Side-chain replacements in a minibinder against a Roadblock/LAMTOR2 protein

The target was a Roadblock/LAMTOR2 domain-containing protein from Anaeromyxobacter: MSDLKLIGSRPEVKSAVLSDLAGAFLDAVREPDGENVAAVTGFLTSTMVQAGEQLGLGALRTVSFAGQARACLVAVRSDSVVTAFIEPPTSVATVERVLDPSDSSPRGR

The starting binder had 76 residues: SRKEDDLSDLEVMIALAKEFKRLKDEALREGLSKEEFARYAREAGKEEFDADLIVELSEDSFKVRPIDLEDARKNN

Structure prediction before any mutation:
């Protein structure tokens, strides 16, 4: 089961986009602007991944932010990125645990 | 801001990326450790986003999240 299908079945996930590490669109759930989301996600994650390498922070796992009405969670995998828009914003931690569990077997390259 | 998400989430992502790069460039110039960088980012994010920019460090990885300014004020 793909990460996109897994997270897109959750009621708190309003929409989601799967992209590659370069920001190329791969797939979406309920997001008509998927290519634009993927491109901007790629800019964000590549910038932060590079900074993490240069500063010795290790691997970027997730980026999240919350507004008043909803949150955005970006989860970085070995060869792909999942971007989820979550309501209510307080549900972000639950979705994050699905995508970045402490003892699951993340896919390495 | 605290009102609603009138700014697109994409605009926030772009701003966050640009601010993170700026902070990284400055941290490299100053020779900051990763712990010093995380403290610096928290303070600098307050100026840029009116919210703490939290860099959560693990042994081999990191996460990034801003905190809503309303929540930050309640803690002090």
């Amino acid at each position: 089961m793909s990460d996109l299908k897994l997270i897109g079945s959750r009621p708190e996930v309003k929409s989601a986009v799967l992209s590659d590490l370069a920001g190329a669109f791969l797939d979406a759930v309920r997001e008509p602007d998927g290519e634009n989301v993927a491109a901007v996600t790629g800019f964000l994650t590549s910038t932060m991944v590079q900074a993490g390498e240069q500063l010795g922070l290790g691997a970027l796992r997730t980026v999240s932010f919350a507004g008043q009405a909803r949150a955005c969670l970006v989860a970085v995998r070995s060869d792909s990125v999942v971007t989820a828009f979550i309501e209510p914003p307080t549900s972000v931690a639950t979705v994050e645990r699905v995508l970045d569990p402490s003892d699951s077997s993340p896919r390495g390259r | 801001s605290r009102k609603e998400d009138d700014l697109s989430d994409l605009e926030v992502m772009i701003a966050l990326a640009k601010e993170f790069k700026r902070l990284k460039d400055e941290a490299l110039r100053e020779g900051l450790s990763k712990e010093e960088f995380a403290r610096y980012a928290r303070e600098a994010g307050k100026e840029e986003f009116d919210a703490d920019l939290i860099v959560e460090l693990s042994e081999d990885s990191f996460k990034v999240r801003p905190i809503d300014l309303e929540d930050a004020r309640k803690n002090n």

All structures and outcomes below were predicted by computation, and none was tested experimentally.

The first design combined D9F, M13H, L16M and F20V in the binder's first helix, and the calculation disfavored it against the start, which served as the reference. F9 reached target A71 and C72 but gave up a salt bridge to R70. H13, M16 and V20 lost target T41, L44 and A51, respectively. Poorer coverage of that target helix may explain the result, though no replacement was isolated.

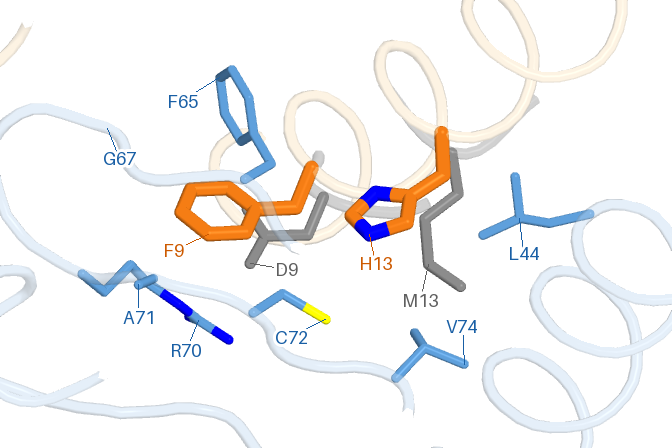
M13H and D9F near target L44, F65 and R70, with old side chains gray, new ones orange and target residues blue. Throughout, dashed lines are the polar contacts of just the one model drawn; the text goes by what most predictions agree on, which may be fewer bonds.

E4I, in the binder's N-terminal loop, was disfavored. Where glutamate had no steady partner, isoleucine met target F65, A66 and G67. However, the binder shifted, and its V12 and M13 left target F65, so the new contacts may have cost more valuable ones.

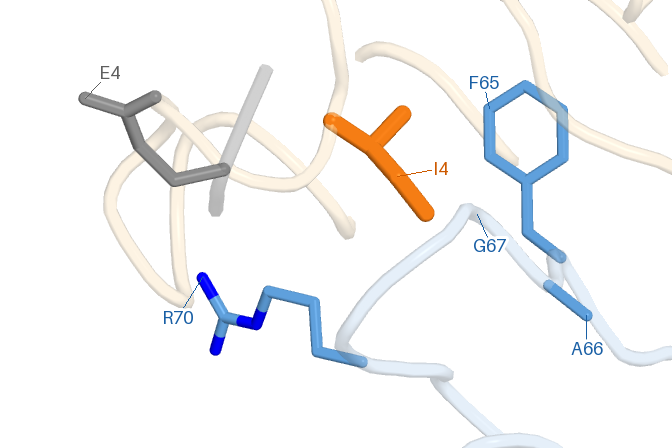
E4I near target F65, A66 and G67, with the old binder laid onto the new pose.

L10E, in the first helix, made little difference. Leucine had touched target N36, V37 and V40; glutamate kept only V40 and lay near the like-charged D33. This tolerance suggested a peripheral position.

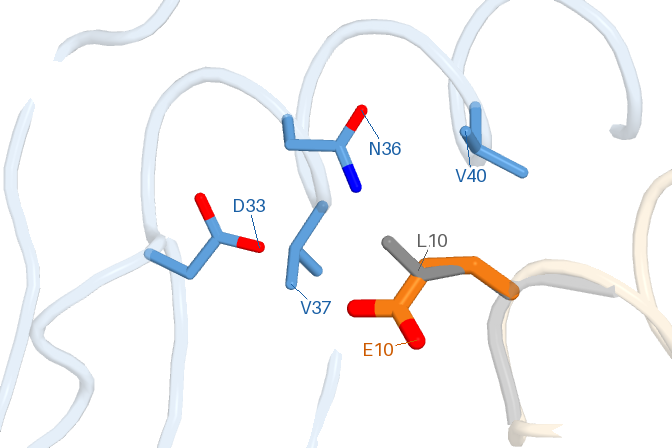
L10E beside target D33, N36, V37 and V40.

D9M, A17K, K63Y and D71F were together favored by the calculation and became the reference. M9 traded the salt bridge with target R70 for a nonpolar side chain against F65, A71 and F85, while binder D6 took up the bridge. K17 kept alanine's partners. Y63, on the second strand, lost salt bridges to target E96 and D100 but hydrogen-bonded to D103 and removed a positive charge beside R61. F71, in the third helix, made no steady contact. No single replacement could be credited.

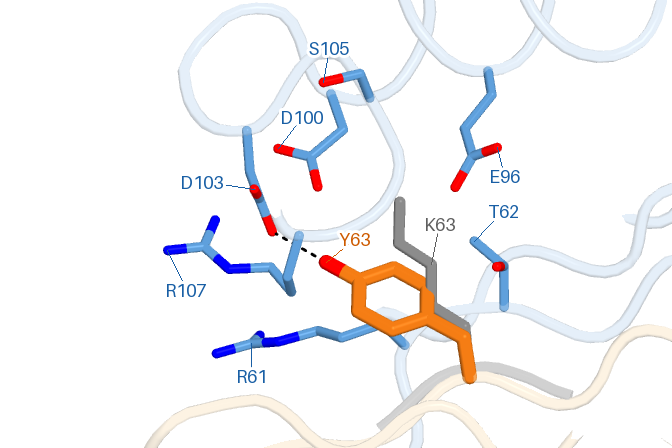
K63Y among target R61, E96, D100 and D103.

Pairing M13Q with R73E was strongly disfavored. Glutamine kept methionine's contacts with target V40, L44 and F65, but a polar amide is probably costly to bury among such hydrophobic neighbors. Binder position 73, in the third helix, also lost target Q68, so either replacement could have contributed.

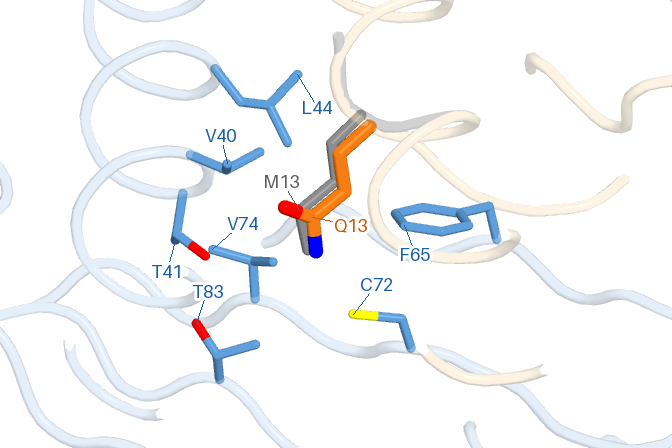
M13Q among target V40, L44 and F65.

The design carrying I14Y, F20R, A27Q and S58L was strongly disfavored, and the binder could not be placed reliably. In the reference, I14 had grazed target V40 and F43, F20 and A27 had covered target M48, A51 and L55, and S58 had hydrogen-bonded to target R107. Charged or polar groups facing the nonpolar patch were one plausible cause.

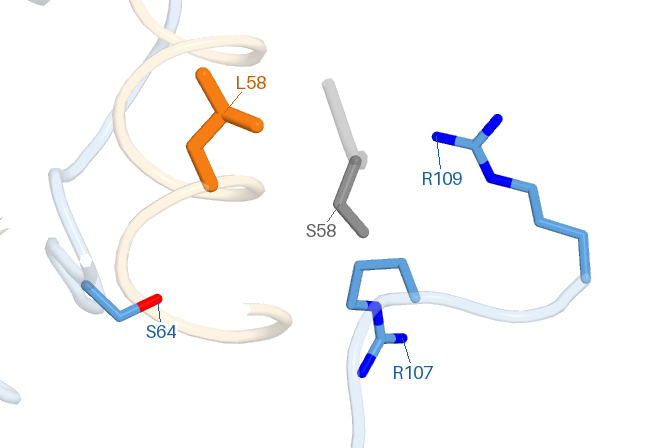
S58L near target S64, R107 and R109, with the variant laid onto the earlier pose.

Restoring lysine with Y63K was neutral, so the reference kept tyrosine. Lysine formed salt bridges with target E96, D100 and D103 but sat near the positive R61. These effects may have balanced, and tyrosine alone seemed unlikely to explain the earlier gain.

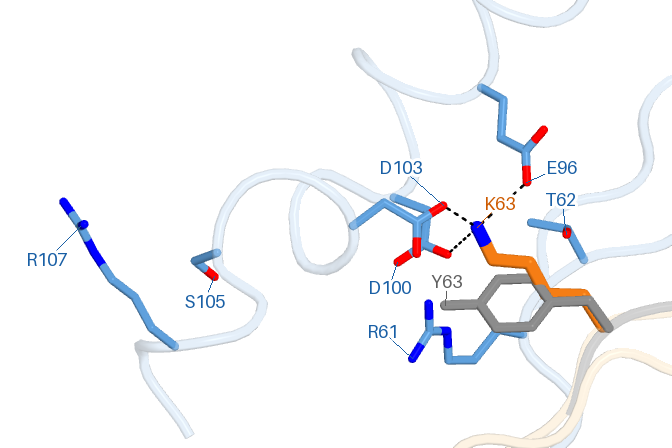
Y63K among target R61, E96, D100 and D103.

P66L, on the binder's second strand, was favored and carried forward. Both residues touched target F65, but leucine added backbone hydrogen bonds with target S64 and A66, and binder D68 gained one with A66. Proline lacks a backbone NH and fits poorly into sheets, so its removal probably let the two proteins' strands pair further.

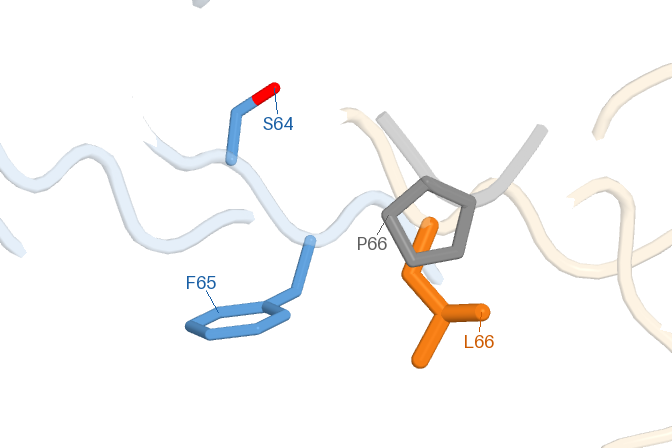
P66L beside target S64 and F65.

L16I, D60Q, V64A and E70Y were strongly disfavored as a set, leaving the binding geometry uncertain. Binder L16 and V64 had both rested against target M48, while D60 had bonded to the backbone of target A59 and E70 had touched target Q68. Branching near the helix backbone at 16 and shrinking the strand residue at 64 may have spoiled the hydrophobic center.

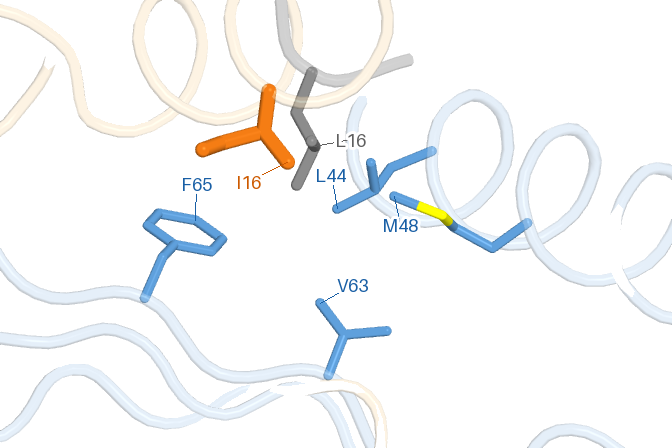
L16I near target L44, M48, V63 and F65.

Combining F20D, L28R, L57F and D68S was also strongly disfavored, with no dependable placement. Binder F20 had covered target M48 and A51, and L28 had met target Q54 and L55, so charges there plausibly clashed with a largely nonpolar surface. Binder L57 had touched the target's own L57, and D68 had paired with target A66, leaving other causes open.

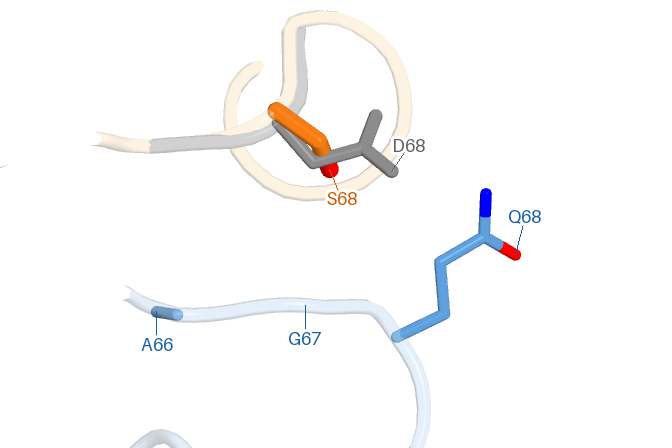
D68S near target A66, G67 and Q68.

E4I with K24L was favored by the calculation, and both entered the reference. In the first helix, L24 gave up lysine's hydrogen bond to target Q54 and lay against Q50, A51 and L55, a mostly nonpolar site suited to leucine. I4 met target A66 and G67, this time without binder V12 and M13 leaving target F65. E4I alone had been disfavored, which hinted at K24L, but the background had changed too.

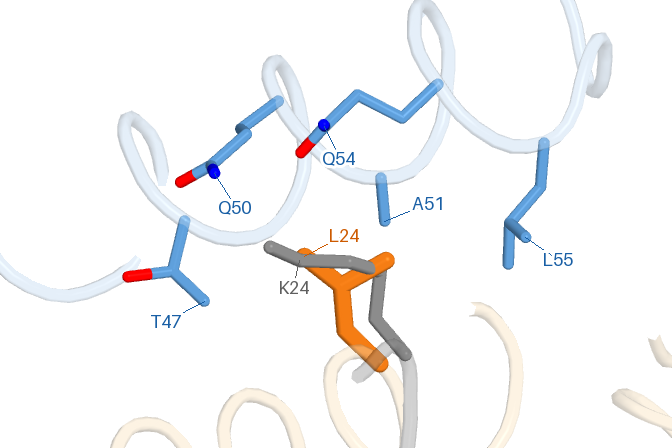
K24L beside target Q50, A51, Q54 and L55.

A design with M9D, L24K, F62Y and Y63K came out level with the reference and was not kept. D9, K24 and K63 recovered their polar links to target R70, Q54, and E96 and D100, respectively. Y62 kept phenylalanine's contacts and hydrogen-bonded to the backbone of target M48. Polar gains may have offset nonpolar losses; leucine at 24 was dispensable in this combination.

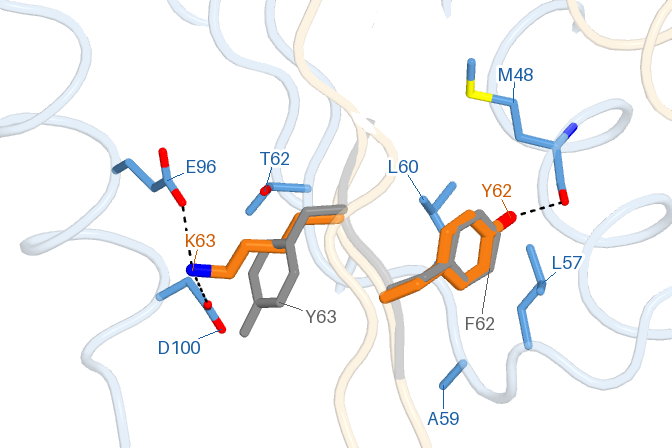
F62Y and Y63K near target M48, L57, E96 and D100.

I67F, on the second strand, was neither favored nor disfavored. Isoleucine had touched target R109, whereas phenylalanine lay along S64, F65 and A66, and binder F71 lost target Q68. The larger side chain seemed merely to exchange contacts.

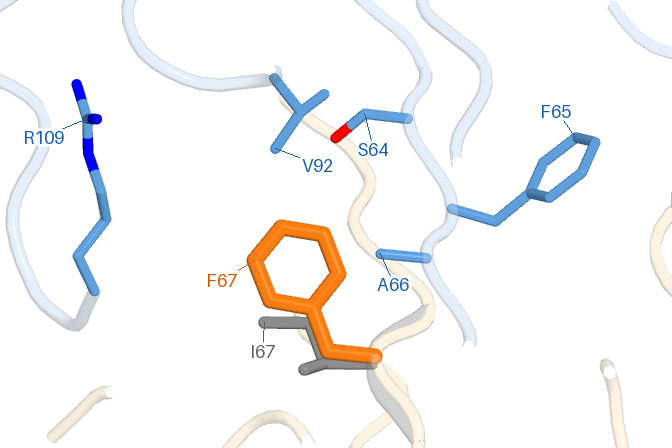
I67F near target S64, F65, A66 and R109.

Reversing a first-helix charge with K17D had little effect. Aspartate lost target F43 but kept L44 and the hydrogen bond to T47, suggesting that the site did not need a positive charge.

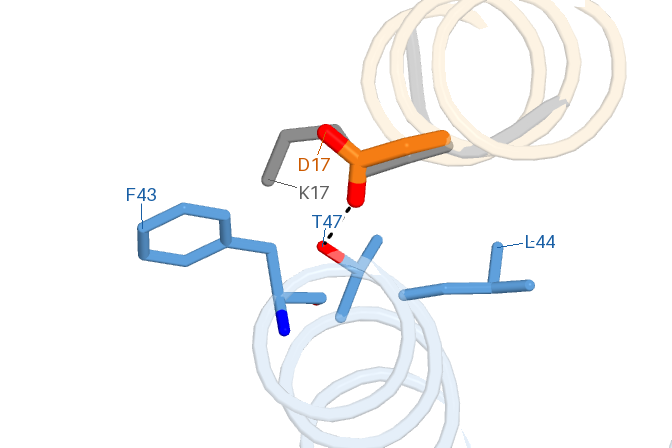
K17D beside target F43, L44 and T47.

F62V with E70Q was disfavored. Valine preserved the second strand's backbone bonds to target A59 and R61 but no longer reached G52. Glycine leaves a hollow on a helix that an aromatic ring can fill, so valine was possibly too short. However, Q70 only grazed target Q68 and binder I4 lost its contacts, so the cause remained uncertain.

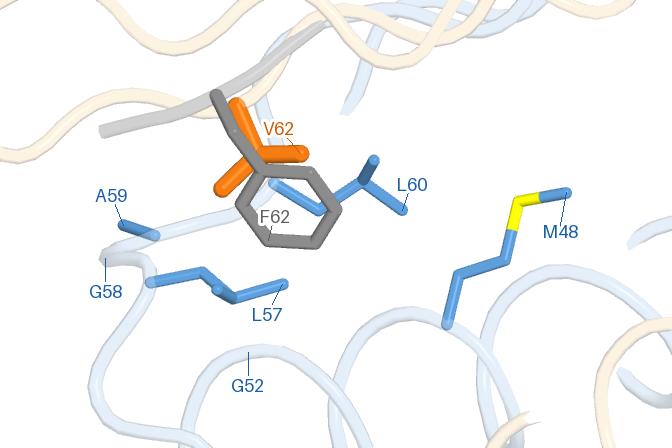
F62V near target G52, L57, A59 and L60.

F62Y and Y63K together left the outcome essentially unchanged. Y62 still reached target G52 and added a hydrogen bond to the M48 backbone, while K63 formed salt bridges with target E96 and D100. This was consistent with either aromatic ring suiting position 62.

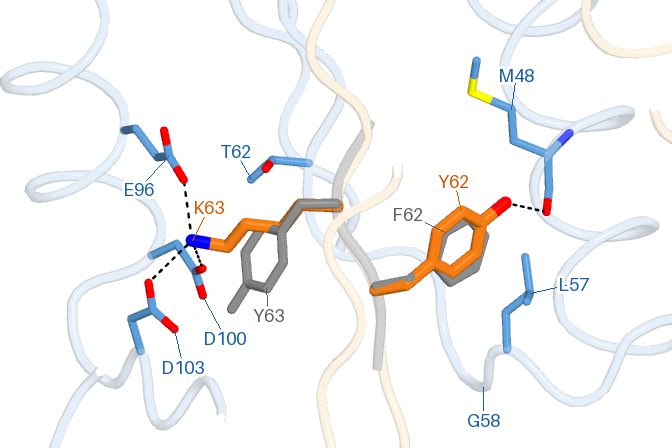
F62Y and Y63K near target M48, L57, E96 and D103.

L10K was neutral in the calculation. Lysine lost target N36 and V37, kept V40 and formed a salt bridge with D33. Since glutamate had also been tolerated, charge apparently mattered little here, perhaps because water screened it.

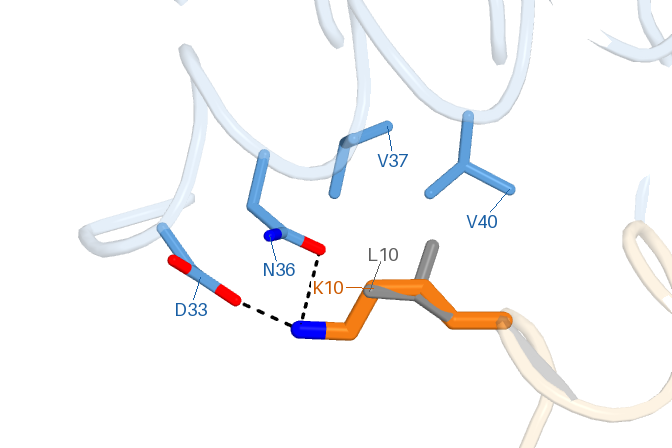
L10K beside target D33, N36, V37 and V40.

M9D, M13I, S61G and Y63K together roughly matched the reference. I13 lost target F85 and gained T41 but, unlike the earlier glutamine, kept a hydrophobic group against V40, L44 and F65. D9 and K63 regained their salt bridges, possibly compensating for G61 only brushing the target and binder D60 losing its backbone bond to target A59.

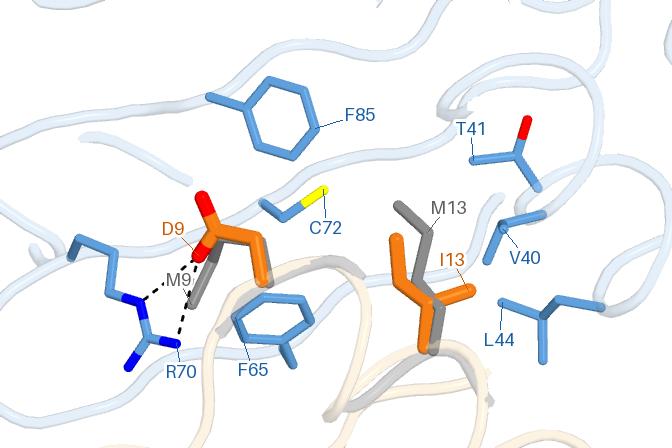
M13I and M9D among target V40, L44, F65 and R70.

L10I made no appreciable difference. Isoleucine retained target V37 and V40 but lost N36, and binder I14 slipped off V40. Position 10 thus appeared tolerant of changes in shape as well as charge.

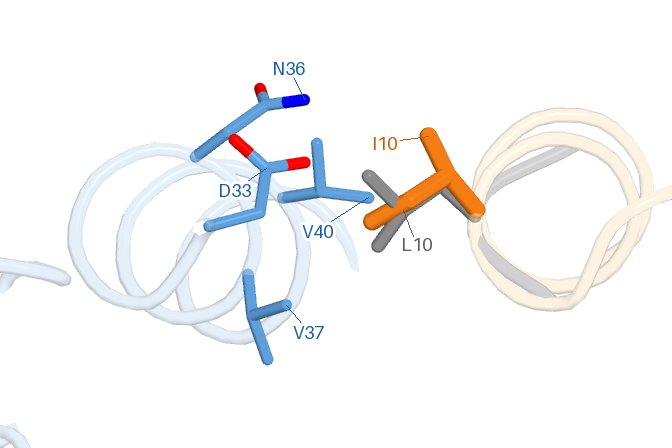
L10I beside target D33, N36, V37 and V40.

The best design carried E4I, D9M, A17K, K24L, K63Y, P66L and D71F. It was strongly favored over the start and had a confidently predicted interface: SRKIDDLSMLEVMIALKKEFKRLLDEALREGLSKEEFARYAREAGKEEFDADLIVELSEDSFYVRLIDLEFARKNN

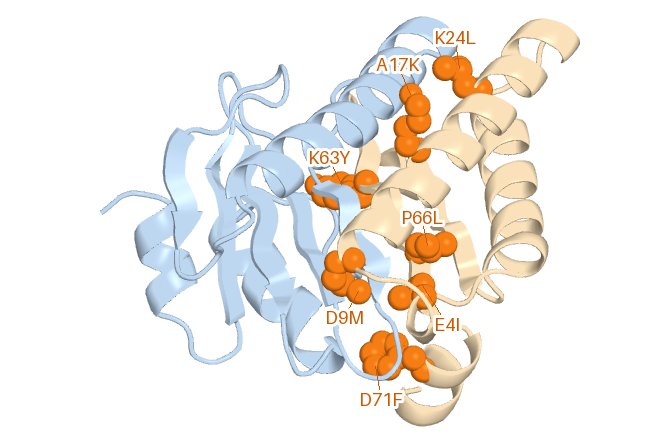
The final complex, with the target pale blue, the binder pale orange and side chains that differ from the start as orange spheres.

Overall, the predictions favored a binder that covered the target's helix with nonpolar side chains while pairing with its strand. Binder positions 13, 16, 20, 24 and 28 formed a hydrophobic stripe over target V40, L44, M48, A51 and L55, with methionine or isoleucine accepted at 13 and phenylalanine retained at 20. Binder residues 60 to 68 made backbone bonds along target A59 to A66. That stretch fared best with an aromatic ring at 62, valine retained at 64 and leucine instead of proline at 66. Positions 10, 17, 63 and 67 tolerated the alternatives tried, and added salt bridges brought no evident gain.

The predictions argued against proline within the pairing strand, polar or charged residues at 13, 20 and 28, and smaller side chains at 20, 62 and 64. Of these warnings, only the one about proline rested on a single replacement; the others were inferred from designs with several.